# Minibinder mutations against a DUF3553 domain-containing protein

The target is a DUF3553 domain-containing protein from a Deltaproteobacteria bacterium.

Target sequence: MEKRRFYLKPGDHVMHRRYPEWGVGKVLELWKGNLPGGSAYVKVIFADGKVRVFDNNSDSSTYWGKVGLIKIKEGD

Starting binder sequence: SKREKRIREIKKEAALIIRIIREGPAEKVILADLFKFFSEASGLYVGIEISDDGTIDIIIGDKRYTIRSSNLPEKAIELVEKFVESL

All structures and binding changes here are computed predictions, unconfirmed by measurement.

1. Q: The starting binder is the first parent sequence. What follows from mutating its isoleucine 50 to tryptophan?

A: Predicted binding is reduced. In the binder's first strand, Ile50 forms a backbone hydrogen bond with target Val51 and rests against target Val51 and Val53. The mutant cannot be placed confidently, but tryptophan may be too bulky for this strand pairing.

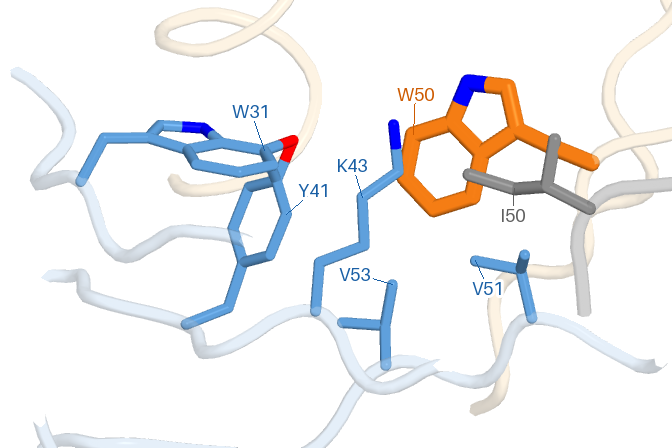
Isoleucine 50 to tryptophan near target Val51 and Val53, with the old side chain gray, the new one orange and target residues blue. The close-ups each come from a single predicted structure, whose polar contacts are dashed; some don't hold up in repeat predictions, and the text doesn't count them.

2. Q: How does the binder fare with lysine 36 to leucine and isoleucine 50 to lysine?

A: It ranks far lower. Binder Lys36, in the second helix, lies against target loop residues Leu35, Gly37 and Ser39. No reliable pose emerges. Losing that lysine could hurt, as could placing a charge beside the target's valines.

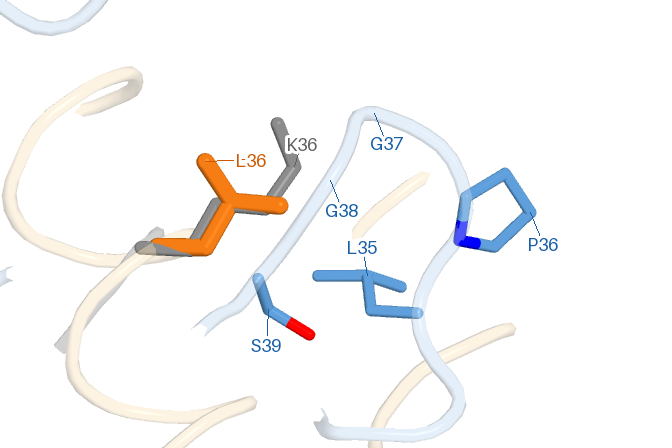
Lysine 36 to leucine near target Leu35, Gly37 and Ser39.

3. Q: What is the effect of proline 25 to arginine with leucine 31 to glutamine?

A: The predicted effect is negative. Binder loop residue Pro25 only grazes target Asn34, while Leu31, in the second helix, meets target Tyr41. The new contacts are uncertain, but polar glutamine may suit that ring less than leucine does.

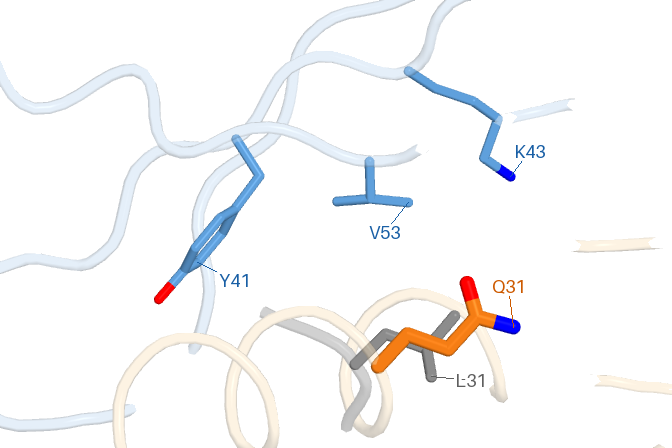
Leucine 31 to glutamine near target Tyr41, Lys43 and Val53.

4. Q: What about leucine 31 to isoleucine with glutamate 49 to serine?

A: The calculation disfavors the pair. Binder Glu49, in the first strand, forms salt bridges with target Lys50 and Arg52, which neutral serine cannot replace. That is a plausible cost, although no dependable pose is available and isoleucine may also fit target Tyr41 differently.

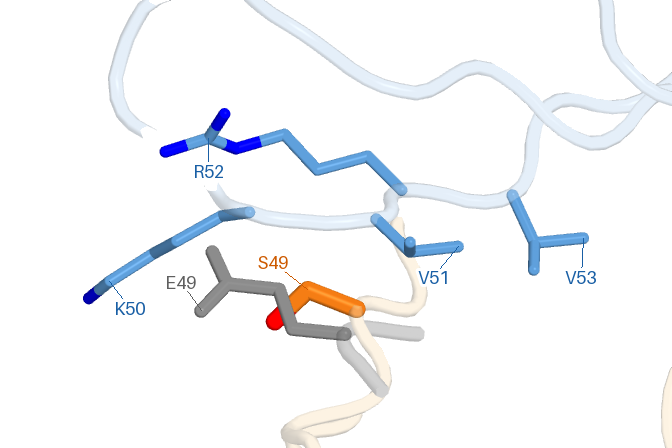
Glutamate 49 to serine near target Lys50 and Arg52.

5. Q: How does alanine 32 to tyrosine compare with the parent sequence?

A: It ranks lower. Binder Ala32 sits where the second helix meets target Tyr41. The mutant's placement is unresolved, but a large ring probably lacks room where a methyl group fits.

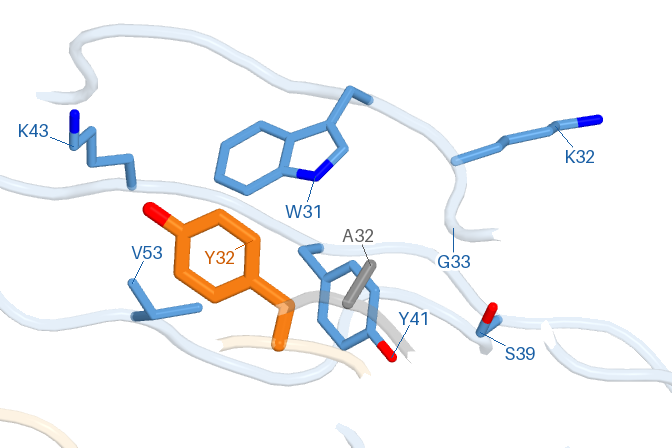
Alanine 32 to tyrosine near target Trp31 and Tyr41.

6. Q: What happens with lysine 28 to tyrosine and alanine 32 to phenylalanine?

A: The modelled interaction gets much weaker. Binder Lys28, in the second helix, forms a salt bridge with target Glu29 and touches target Trp31 and Tyr41. Without a trustworthy pose, the lost charge and crowding at binder position 32 both remain possible causes.

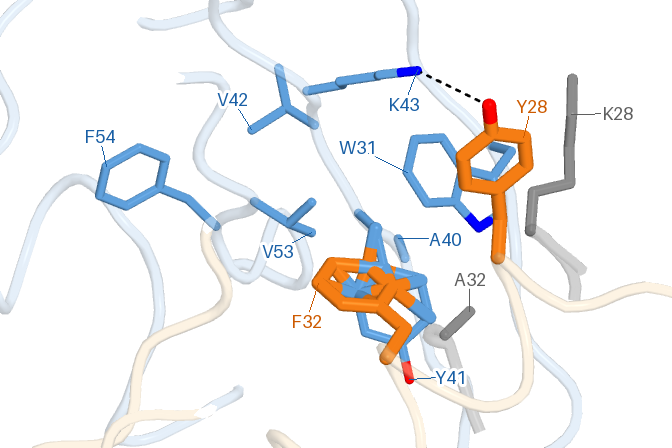
Lysine 28 to tyrosine and alanine 32 to phenylalanine near target Trp31 and Tyr41.

7. Q: Where does a design with leucine 31 to alanine and isoleucine 48 to glutamate rank?

A: It ranks far lower. Binder Ile48, in the first strand, meets target Val53 through both packing and a backbone hydrogen bond. The new arrangement is uncertain, but glutamate would bring charge to a nonpolar patch, and alanine would cover less of target Tyr41.

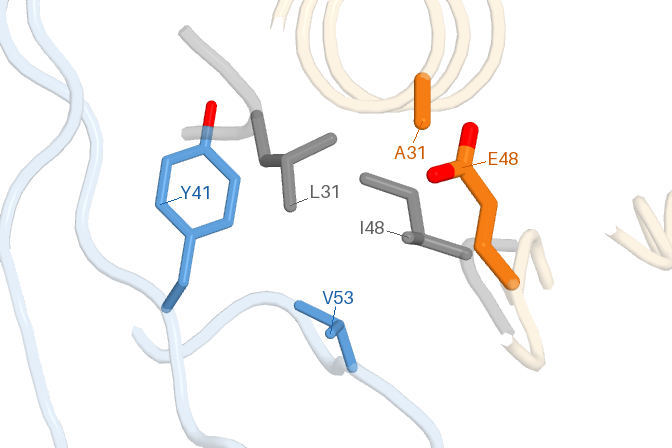
Leucine 31 to alanine and isoleucine 48 to glutamate near target Tyr41 and Val53.

8. Q: What comes of alanine 32 to leucine with aspartate 33 to tryptophan?

A: Predicted binding is reduced. From the second helix, binder Asp33 hydrogen bonds to target Ser39 and to the backbone of target Asn34 and Leu35. No clear pose results. Tryptophan presumably cannot reproduce those bonds, and leucine may crowd target Tyr41.

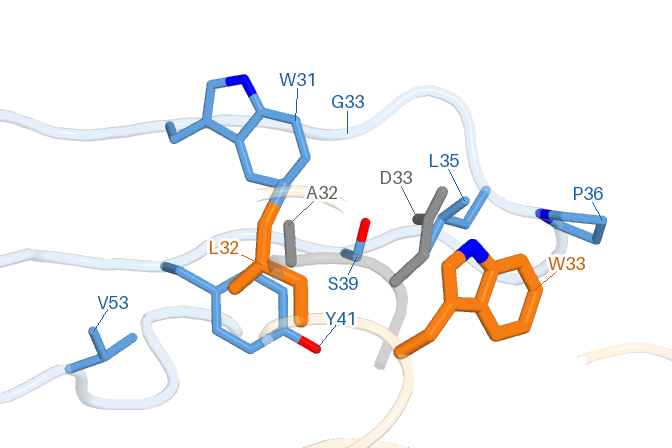
Alanine 32 to leucine and aspartate 33 to tryptophan near target Leu35, Ser39 and Tyr41.

9. Q: What does lysine 36 to isoleucine do alone?

A: It is strongly disfavored by the calculation. The mutant's contacts are unresolved, but the result suggests that the target loop around Gly37 prefers a long, flexible side chain with a charged tip to a branched, nonpolar one.

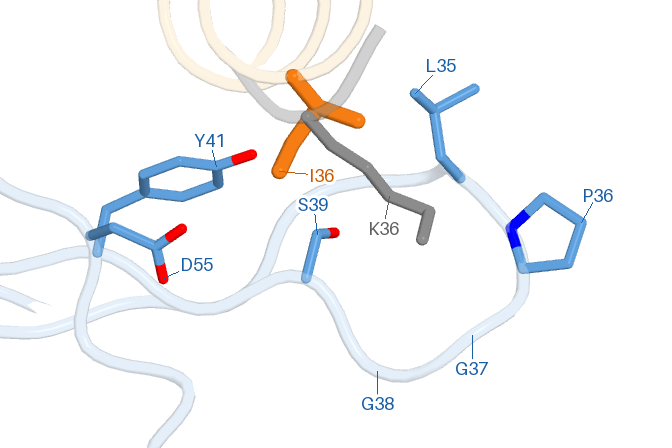
Lysine 36 to isoleucine near target Leu35, Gly37 and Ser39.

10. Q: How does phenylalanine 35 to leucine fare?

A: Predicted binding is improved, and this design becomes the parent sequence. In the second helix, binder Phe35 touches target Val53, Phe54 and Asp55. Leucine keeps the latter two and exchanges Val53 for target Tyr41, so a smaller side chain may settle better here.

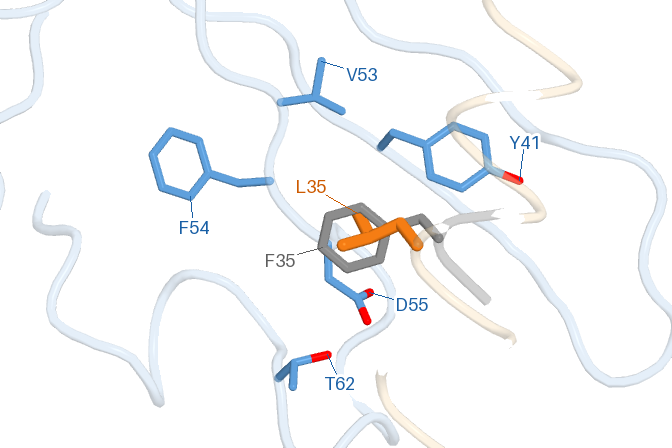
Phenylalanine 35 to leucine near target Tyr41, Val53, Phe54 and Asp55.

11. Q: What follows from isoleucine 17 to histidine with isoleucine 20 to tryptophan?

A: The design ranks lower. Both isoleucines, in the binder's first helix, lean on target Leu35, and Ile20 also meets target Asn34. The model finds no convincing placement; the rings may fit this loop less well than the isoleucines do.

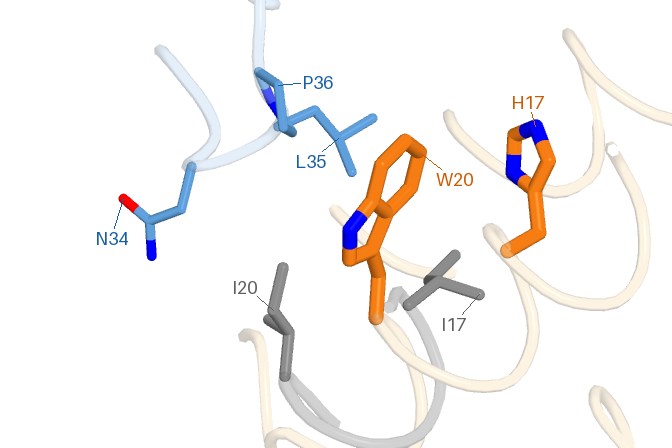
Isoleucine 17 to histidine and isoleucine 20 to tryptophan near target Asn34 and Leu35.

12. Q: What is the effect of leucine 35 to isoleucine with serine 39 to glutamine, both in the binder's second helix?

A: The predicted effect is negative. Binder Ile35 keeps target Tyr41 but trades target Phe54 and Asp55 for Val53. Binder Gln39 touches target Thr62 without serine's hydrogen bond. Either loss may outweigh a new contact between binder Ala32 and target Trp31.

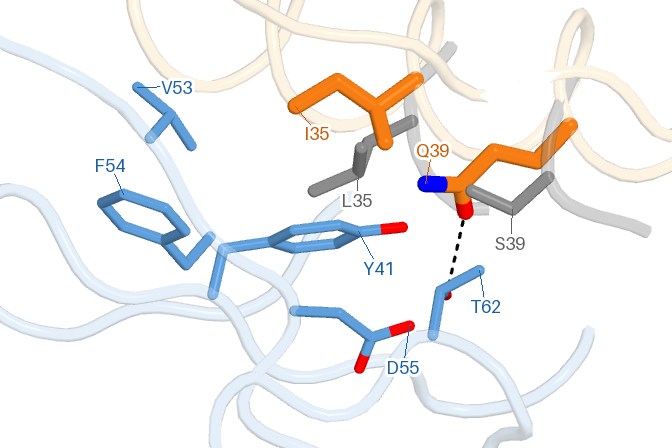
Leucine 35 to isoleucine and serine 39 to glutamine near target Tyr41, Val53 and Thr62.

13. Q: What about isoleucine 20 to leucine with lysine 36 to isoleucine?

A: The modelled interaction gets weaker. Binder positions 17 and 20 lose target Leu35, binder Asp33 stops packing against target Asn34, and binder Ile36 reaches target Asp55 instead of Gly37. Together these shifts suggest a looser hold on the target loop.

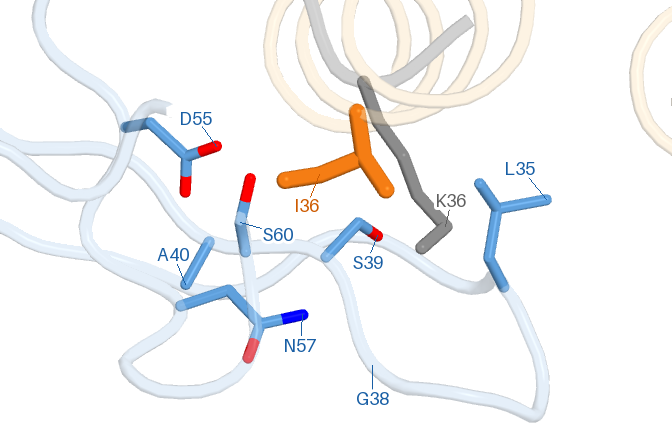
Lysine 36 to isoleucine near target Leu35, Ser39 and Asp55.

14. Q: How does the binder respond to isoleucine 20 to proline and lysine 28 to arginine?

A: Predicted binding is reduced. Binder Arg28 preserves the salt bridge to target Glu29, but Pro20 has no lasting target contact and binder Val29 loses target Gly33. Proline, which tends to disrupt helices, is the likelier cause, though it is not tested alone.

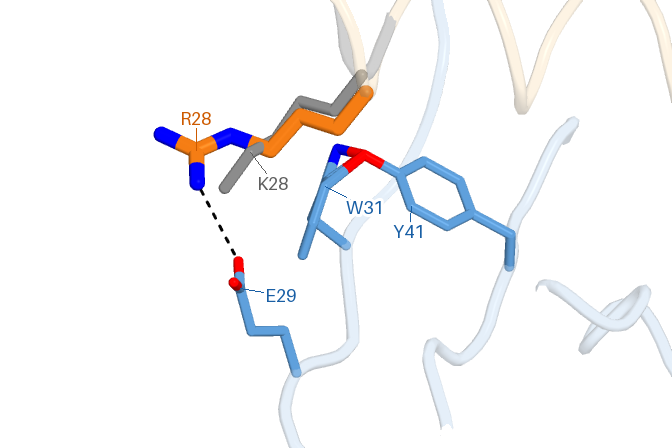
Lysine 28 to arginine near target Glu29, Trp31 and Tyr41.

15. Q: What happens with glutamate 13 to arginine and aspartate 52 to lysine?

A: The calculation favors the pair, and both join the parent sequence. In the first helix, binder Glu13 only brushes target Leu35, whereas Arg13 lies against it and hydrogen bonds to the backbone of target Pro36. Binder loop position 52 goes from no stable contact to grazing target Gly49. Among other shifts, binder Lys36 gains a hydrogen bond to the target Gly37 backbone, while those to target Ser39 and Thr62 disappear. Arginine's reach may help, but neither mutation is isolated.

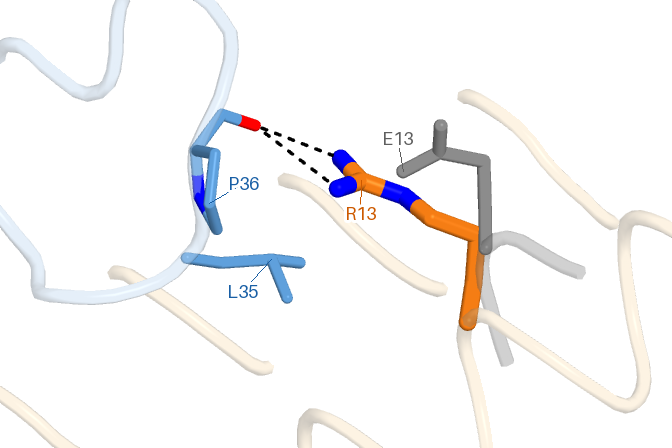
Glutamate 13 to arginine near target Leu35 and Pro36.

16. Q: Where does a design with leucine 35 to histidine and isoleucine 48 to valine rank?

A: It ranks far higher and becomes the parent sequence. Binder His35 gives up leucine's contacts with target Val53 and Phe54, but still touches target Tyr41 and adds a hydrogen bond to it. The binder's backbone hydrogen bond to Tyr41 moves from Ala32 to Lys36. Binder Val48 retains isoleucine's contacts with target Val53. A polar ring plausibly suits the tyrosine, although valine may contribute too.

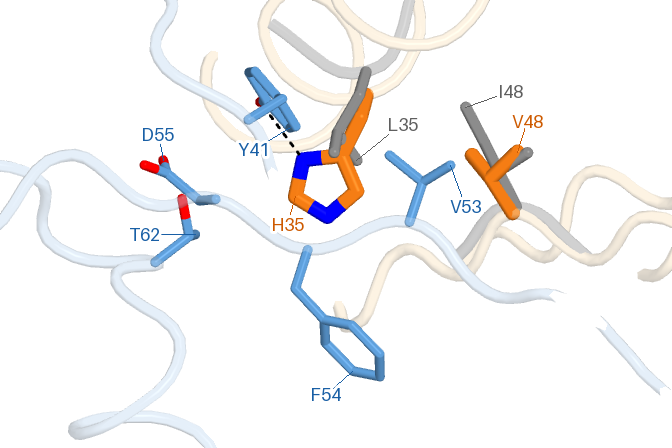
Leucine 35 to histidine and isoleucine 48 to valine near target Tyr41 and Val53.

17. Q: What comes of lysine 36 to valine with tyrosine 45 to phenylalanine?

A: Predicted binding is greatly reduced. Binder Val36 touches target Leu35 and Tyr41 but loses target Gly37 and Ser39, including the hydrogen bond to Gly37. Binder loop position 45 loses its faint contact with target Trp22. The earlier results at position 36 point to the missing lysine as the probable cause.

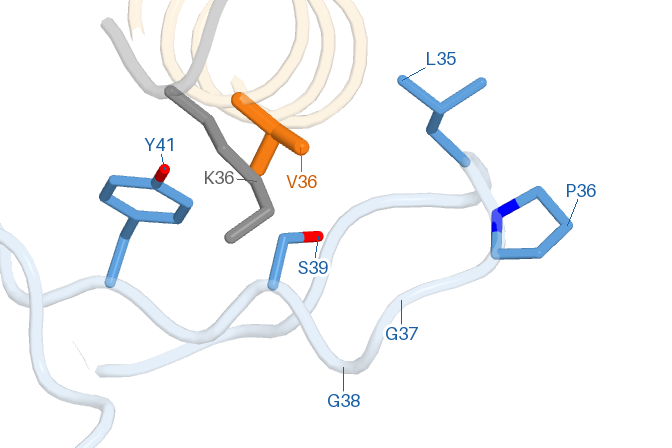
Lysine 36 to valine near target Leu35, Gly37, Ser39 and Tyr41.

Design 16 is the best overall and ranks far above the start. Relative to the start, it carries glutamate 13 to arginine, phenylalanine 35 to histidine, isoleucine 48 to valine and aspartate 52 to lysine.

Final binder sequence: SKREKRIREIKKRAALIIRIIREGPAEKVILADLHKFFSEASGLYVGVEISKDGTIDIIIGDKRYTIRSSNLPEKAIELVEKFVESL

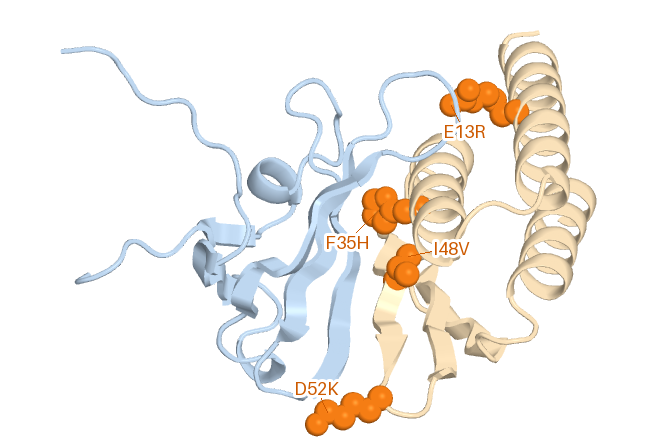
The final complex, with the target pale blue, the binder pale orange and side chains that differ from the start as orange spheres.

The predictions favor a binder that holds the target loop from Gly33 to Ser39 with aliphatic side chains at binder positions 16, 20 and 29, and with Arg13, Asp33 and Lys36 hydrogen bonding to the loop's backbone. Beside target Tyr41, they favor a small residue at binder position 32 and the hydrogen bonding ring of His35. Along the target strand, they favor branched, nonpolar binder Val48 and Ile50 pairing with target Val53 and Val51. Binder Lys28 and Glu49 supply complementary charges for target Glu29 and for target Lys50 and Arg52, respectively. Support for Arg13 comes only alongside Lys52, and for His35 only alongside Val48.

Single mutations argue against a bulky ring at binder position 32 or 50, and strongly against isoleucine at 36, where every design with a nonpolar replacement ranks lower. Less directly, the paired predictions discourage charge at binder position 48 or 50, proline in the first helix, and removal of the salt bridges.